# Side-chain replacements in a minibinder against a Rikenellaceae Zn-ribbon protein

The target was a Zn-ribbon-containing protein from Rikenellaceae, possibly a single domain of it. Its site combined a largely hydrophobic helical surface with an acidic patch extending onto a strand.

Target sequence: MQRTDPQSLSELLQDFFEQRKLRGALIEGRAVEVWAEVVGEYVASFTEDVYIRDGILYLSFSSAAVRSEIHIRKRFFVAKINEAIGAKAVKNIVIR

Starting minibinder, 63 residues: SREIIREIKRRLIENRVRAYRLMEELMEAAENGDVNAVIVLKEELDAVLEEKEELKEELRRAQ

Backbone model:
């Protein structure tokens, strides 16, 4: 173990994230940010709640028309979101 | 009321994004060896995480 390793600060930070169970918060926040990027400002403005739990992206909307449009295209949005993230972070979308 | 719950949920959405961005900035600062930035950003992240718990409590009480 090298105390002068230029990556030691990064390792301490990663240990901190792990200890505080922040990996979920990191994935959740990125998924929420990507959601807005994928759907654009119009749809994002009607999104009342967006969070991820156990690989499922939960959404709710203030517009029935928007809700229906997203519902019909759920599989398309799962693919677009994972493409934007660069990993298979989202398994499915549930609209409440 | 439904309006209060909607507002708390909106603040939680913003909080989730802010926490993510701070964690990304932290990782970047650490990779660059910028100890002062890491200290400042960690303080900001701690505040965001504390706000998250306050918002969750507010939501619990509103439901």
């Amino acid at each position: 173990m090298q105390r002068t390793d230029p990556q030691s600060l990064s390792e301490l930070l990663q240990d901190f994230f792990e200890q505080r169970k922040l990996r979920g918060a990191l994935i959740e926040g990125r998924a929420v940010e990507v959601w807005a990027e994928v759907v654009g400002e119009y749809v994002a403005s009607f999104t009342e709640d967006v969070y991820i739990r156990d690989g499922i992206l939960y959404l709710s909307f203030s517009s029935a028309a928007v809700r229906s449009e997203i519902h019909i295209r759920k599989r398309f949005f799962v693919a677009k979101i994972n493409e934007a993230i660069g990993a298979k972070a989202v398994k499915n979308i549930v609209i409440r | 009321s439904r309006e209060i719950i909607r507002e708390i949920k909106r603040r939680l959405i913003e909080n989730r994004v802010r926490a993510y961005r701070l964690m990304e900035e932290l990782m970047e600062a650490a990779e660059n060896g910028d100890v002062n930035a890491v200290i400042v950003l960690k303080e900001e992240l701690d505040a965001v995480l504390e706000e998250k718990e306050e918002l969750k409590e507010e939501l619990r009480r509103a439901q």

None of these binders was made or assayed; all structures and binding effects were predicted.

In the starting model, binder helix 1 ran from target Glu48 and Asp49, past Gly29, to the hydrophobic patch around target Leu13 and Phe17. Helix 2 reached target Leu9, Phe16 and Leu22. Each mutant was built on and compared with the parent, meaning the best design up to that point.

## The helical surface

The mutant with Met23 to Ile and Lys42 to Met was predicted to perform far better against the target than the parent. Ile23 kept methionine's contacts with target Phe17, Leu22, Ala25 and Leu26, while Met42 kept target Phe16 and added Leu12. Binder Leu26 and Asp46 also settled against Phe16, although a few helix 1 contacts were lost. A more rigid side chain at 23 and an uncharged one at 42 may both have suited this nonpolar surface. Both replacements were carried forward.

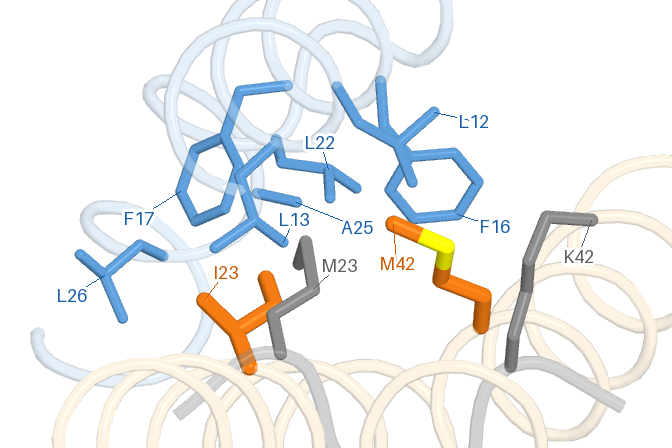
Met23 to Ile and Lys42 to Met near target Leu12, Phe16, Phe17 and Leu22, with old side chains gray, new ones orange and target residues blue. These views use one predicted model apiece and draw its polar contacts as dashes; the text counts only contacts that most of the models share.

With Tyr20 to Glu and Ala30 to Arg, the binder was expected to bind far worse. Tyr20 had lain across target Leu26, Gly29, Arg30 and Glu33, and Ala30 against target Leu13. The mutant could not be placed reliably, perhaps because both replacements put charge into packed positions.

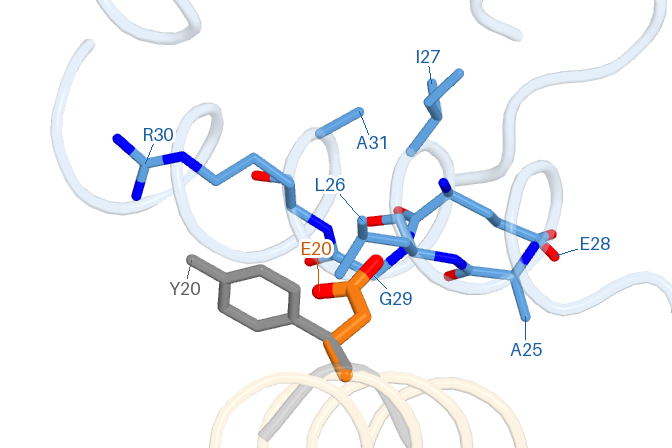
Tyr20 to Glu, overlaid on the parent's pose, near target Leu26, Gly29 and Arg30.

When Leu26 to Met and Met42 to Val were made, predicted binding dropped sharply. Binder Leu26 had touched target Leu13 and Phe16, and Met42 had touched target Leu12 and Phe16. No trustworthy complex emerged. Valine may have lacked the reach, or methionine may have fitted less snugly than leucine.

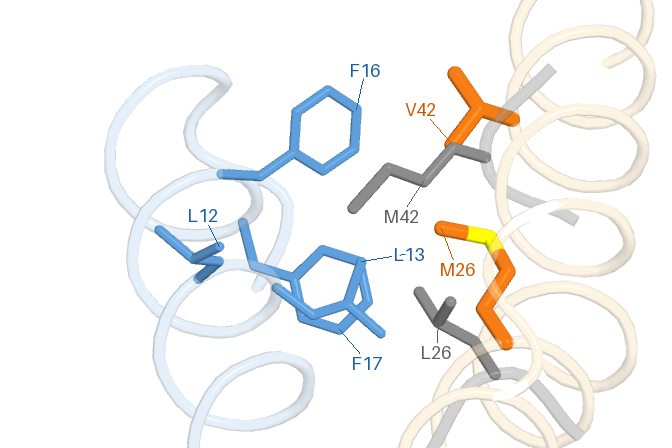
Leu26 to Met and Met42 to Val beside target Leu12, Leu13, Phe16 and Phe17.

Leu26 to Tyr and Asp46 to Leu were evaluated next, giving a much looser predicted binder than the parent. Both original residues had contacted target Phe16, and Asp46 had formed a salt bridge with target Arg20. The new arrangement was uncertain, but leucine could not supply that charge, and tyrosine may have crowded the patch.

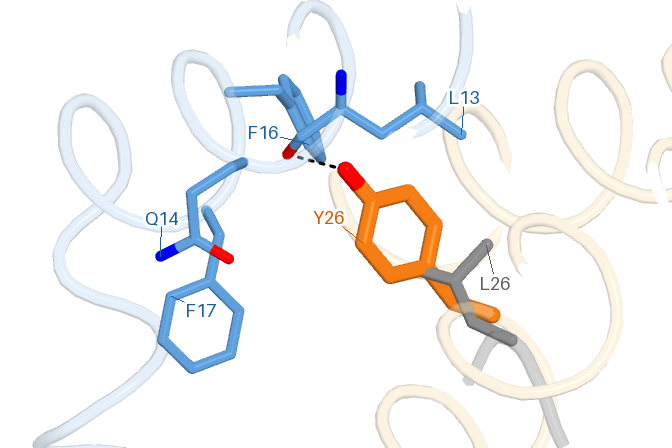
Leu26 to Tyr beside target Leu13, Phe16 and Phe17.

The mutant with Tyr20 to Ile and Asp46 to Glu showed greatly reduced computed binding. Its position on the target was unresolved. Isoleucine removed the flat ring over target Gly29, where the absence of a side chain plausibly left room for an aromatic face. Glutamate preserved the charge that had paired with target Arg20, though its extra length may have spoiled the geometry.

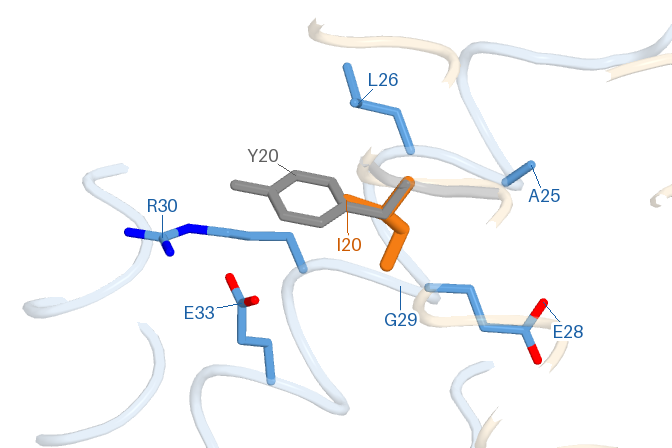
Tyr20 to Ile, overlaid on the parent's pose, near target Gly29, Arg30 and Glu33.

Against the target, Ile23 to Leu with Met27 to Arg performed far worse than the parent in the prediction. Both original residues had rested on target Phe17, and no dependable model of the new contacts emerged. A charge beside that ring was a plausible cause, but the altered branching at 23 could also have mattered.

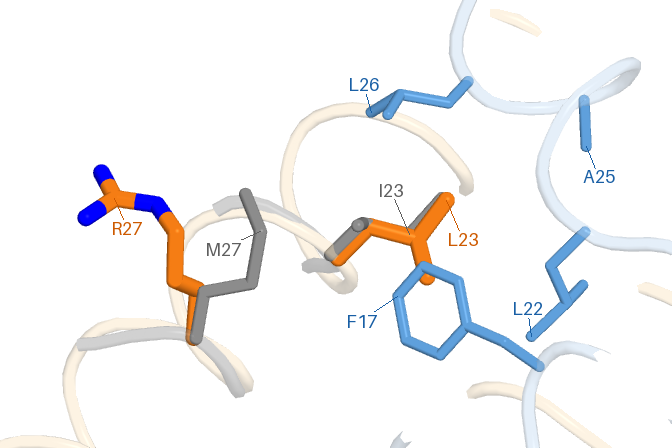
Ile23 to Leu and Met27 to Arg near target Phe17, Leu22, Ala25 and Leu26.

## Helix 2 and target Phe16

With Ile39 to Gln and Asp46 to Gln, the binder was predicted to bind much worse. Ile39 had made no consistent target contact, whereas Asp46 had met target Phe16 and Arg20. The mutant's binding mode was uncertain. Neutralizing the salt bridge may have hurt, although an effect of Gln39 on the binder's own fold could not be excluded.

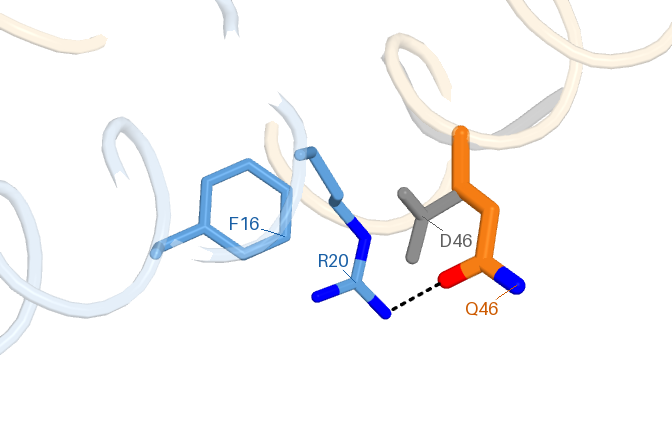
Asp46 to Gln beside target Phe16 and Arg20.

When Leu45 to Ile was made alone, predicted binding went up. Both side chains lay against target Phe16 and Leu22, so the contacts did not explain the gain; a subtle difference in fit was possible. Ile45 joined the parent.

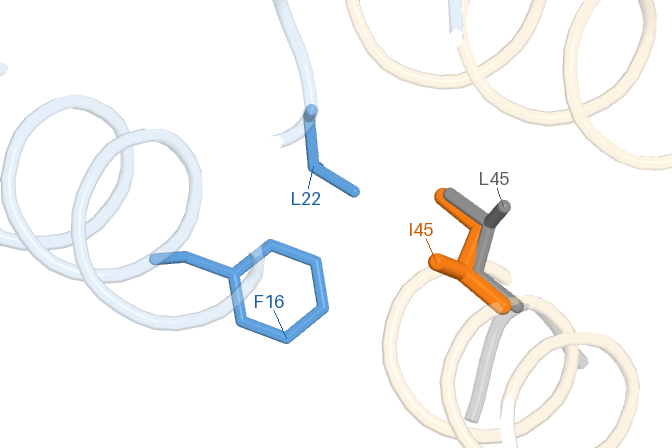
Leu45 to Ile beside target Phe16 and Leu22.

## Helix 1 and the acidic patch

Tyr20 to Phe and Arg21 to His were evaluated together, and the result was a tighter predicted binder than the parent. Phe20 retained the contacts with target Leu26, Gly29, Arg30 and Glu33, suggesting that the hydroxyl was dispensable. His21 made a hydrogen bond to target Glu33 in place of arginine's salt bridge. Their contributions could not be separated, and both were kept.

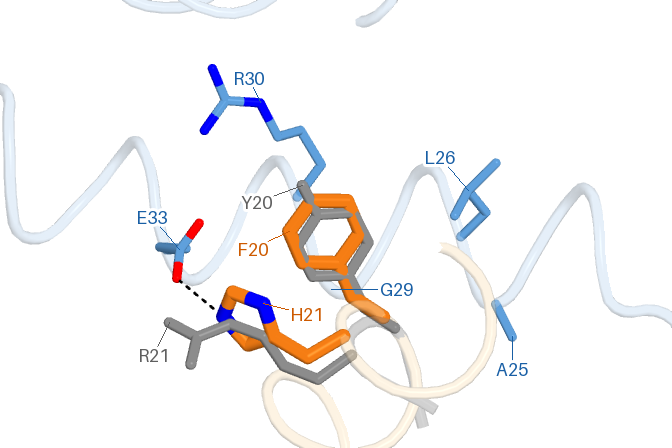
Tyr20 to Phe and Arg21 to His near target Leu26, Gly29, Arg30 and Glu33.

The mutant with Arg6 to Ala and Arg16 to Lys showed essentially unchanged predicted binding. Ala6 lost the salt bridge to target Glu48, but binder Lys9 formed one instead, possibly compensating. Lys16 gave up the bridge to target Glu28 and the contact with Tyr51, while keeping the Asp49 bridge and the hydrogen bond to the Val50 backbone. The parent was retained.

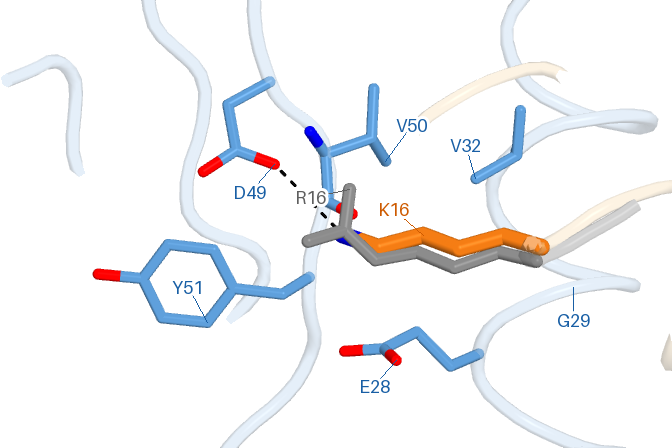
Arg16 to Lys near target Glu28, Asp49, Val50 and Tyr51.

The mutant with Arg16 to Tyr and Leu26 to Trp performed far worse than the parent in the model. Tyr16 touched only target Val32, losing the salt bridges and backbone hydrogen bond, and binder Ile13 came away from the strand. Trp26 added target Phe17 and Leu22 to its contacts, but binder Ile23 lost Phe17. The broken polar network, crowding by tryptophan, or both may have been responsible.

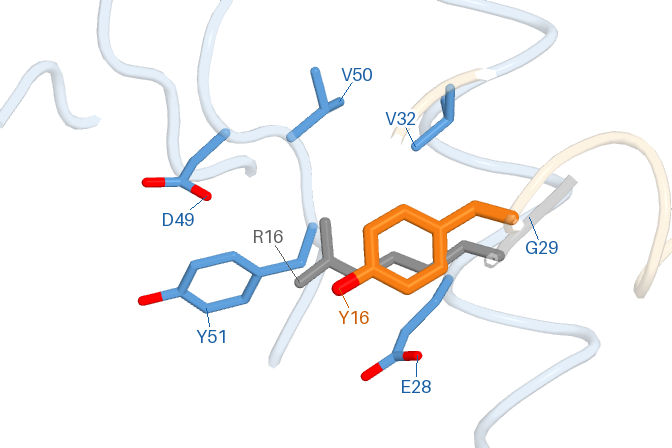
Arg16 to Tyr near target Glu28, Val32, Asp49 and Val50.

## The hydrophobic center and its rim

With Arg6 to Lys and Leu49 to Asp, the binder was expected to bind far worse. Arg6 had paired with target Glu48 and Leu49 had leaned on target Arg20; neither new residue held a steady contact. The salt bridge to target Asp49 also passed from binder Arg16 to Lys9. Since losing Arg6 had been tolerated earlier, the aspartate at binder position 49 seemed the likelier cause, though it was not isolated.

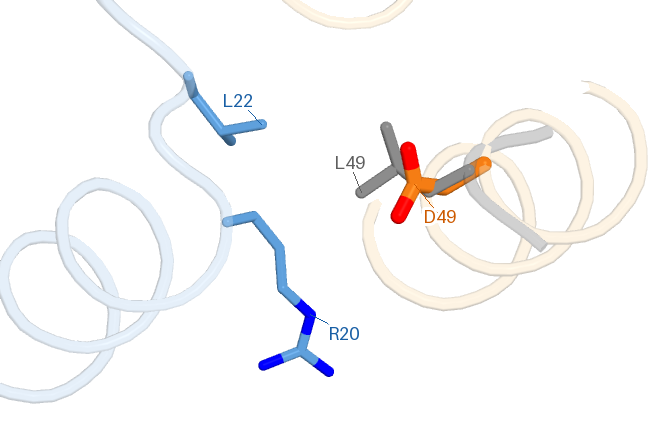
Leu49 to Asp near target Arg20 and Leu22.

When His21 to Arg and Ile45 to Phe were made, computed binding fell steeply. His21 had bonded to target Glu33 and Ile45 had fitted against target Phe16 and Leu22, but the mutant had no reliable placement. Earlier parents had carried Arg21, so the bulk of Phe45 was the more plausible problem.

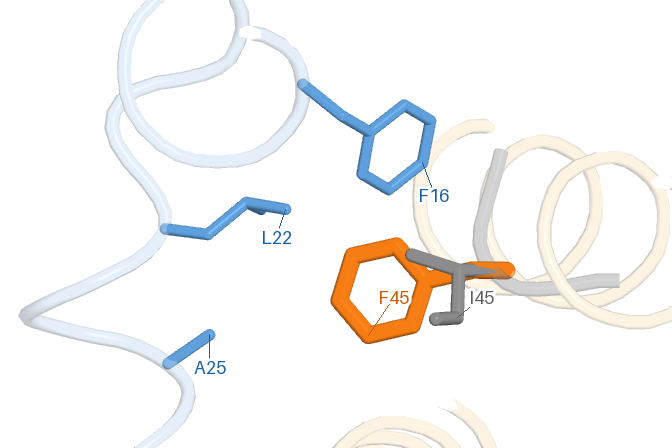
Ile45 to Phe near target Phe16, Leu22 and Ala25.

Leu26 to Ala and Asn32 to Ser were evaluated as a pair, yielding a much looser predicted binder. Ala26 still touched target Leu13 but no longer reached Phe16, and binder Met42 lost target Leu12. Ser32 gained a backbone hydrogen bond with target Arg3, and binder Ala30 and Val35 picked up target Leu9. These peripheral gains apparently could not offset thinner central packing.

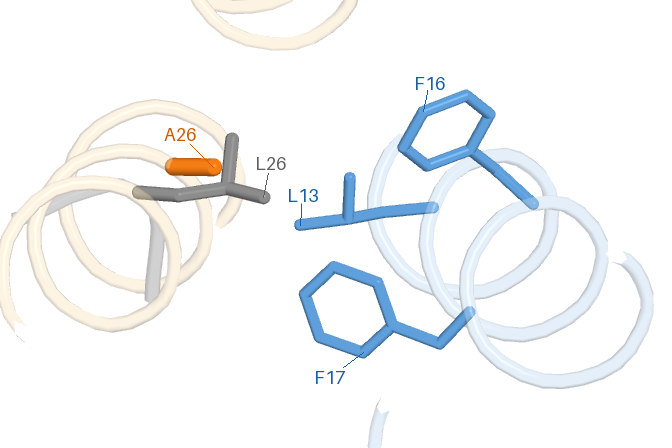
Leu26 to Ala beside target Leu13, Phe16 and Phe17.

The mutant with Lys9 to Arg and Ile23 to Thr showed strongly reduced modelled binding. Arg9 added a salt bridge to target Asp49, while Thr23 kept target Phe17, Leu22 and Leu26 but lost Ala25. A smaller, polar side chain in this hydrophobic pocket may have cost more than the bridge returned.

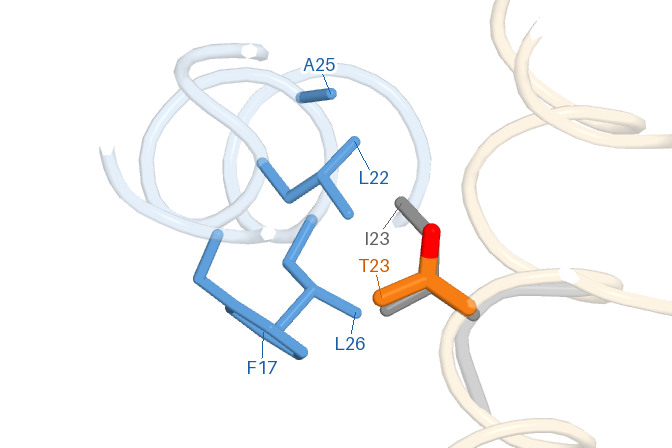
Ile23 to Thr among target Phe17, Leu22, Ala25 and Leu26.

Against the target, Arg6 to His with Ile23 to Glu was predicted to perform far worse than the parent. The replacements removed the arginine paired with target Glu48 and put a carboxylate where isoleucine had filled the pocket. The complex was too uncertain to read, but burying that charge would probably have been costly.

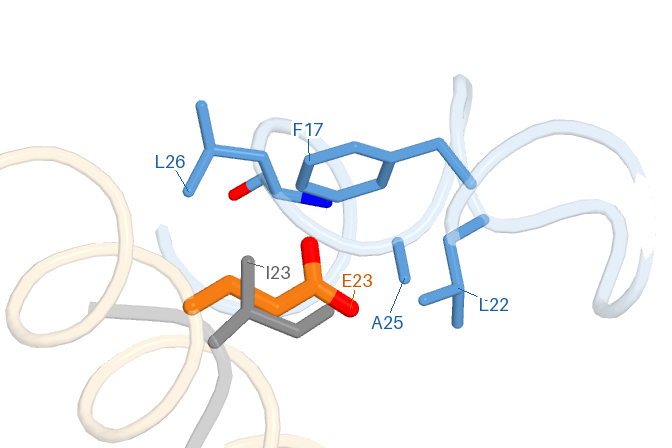
Ile23 to Glu among target Phe17, Leu22, Ala25 and Leu26.

With Ile23 to Asn and Asp46 to Met, the binder was expected to bind much worse. No convincing pose was found. Asparagine offered a polar amide to the pocket around target Phe17, and methionine could not reproduce the salt bridge to target Arg20; either might have accounted for the loss.

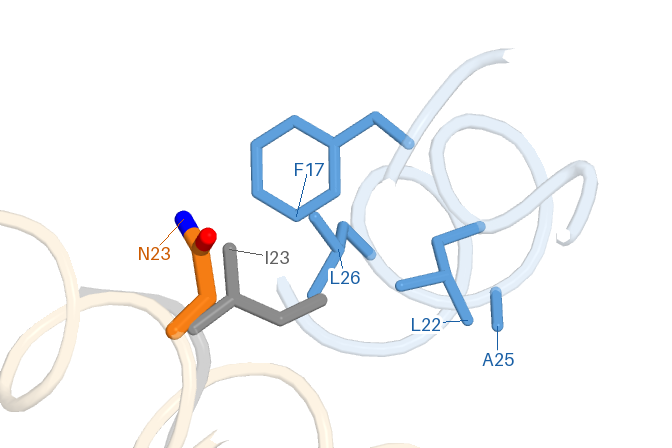
Ile23 to Asn among target Phe17, Leu22, Ala25 and Leu26.

## The whole interface

The best design carried Tyr20 to Phe, Arg21 to His, Met23 to Ile, Lys42 to Met and Leu45 to Ile. It was predicted to bind far better than the start, and its interface was modelled with confidence.

Final sequence: SREIIREIKRRLIENRVRAFHLIEELMEAAENGDVNAVIVLMEEIDAVLEEKEELKEELRRAQ

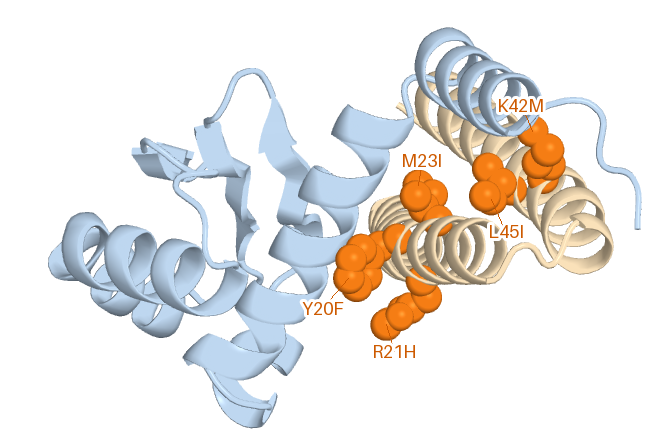
The final complex, with the target pale blue, the binder pale orange and side chains that differ from the start as orange spheres.

The predictions favored medium-sized hydrophobic side chains against the target's Phe16, Phe17 and neighboring leucines: binder Ile23, Leu26, Met27, Met42 and Ile45. They also favored an aromatic ring at binder position 20 over target Gly29, with His21 bonding to target Glu33. Around this center, they favored a long, positive side chain at binder position 16 for target Asp49 and the Val50 backbone, and binder Asp46 and Leu49 against target Arg20. Binder Arg6 appeared dispensable.

The changes to avoid, inferred from paired replacements, were polar or charged residues at binder positions 23, 27 and 49, large rings at 26 or 45, short side chains at 26 or 42, and loss of the charge at 16, the ring at 20 or the aspartate at 46. Predicted binding appeared to depend more on a close fit at the center than on extra contacts at the edges.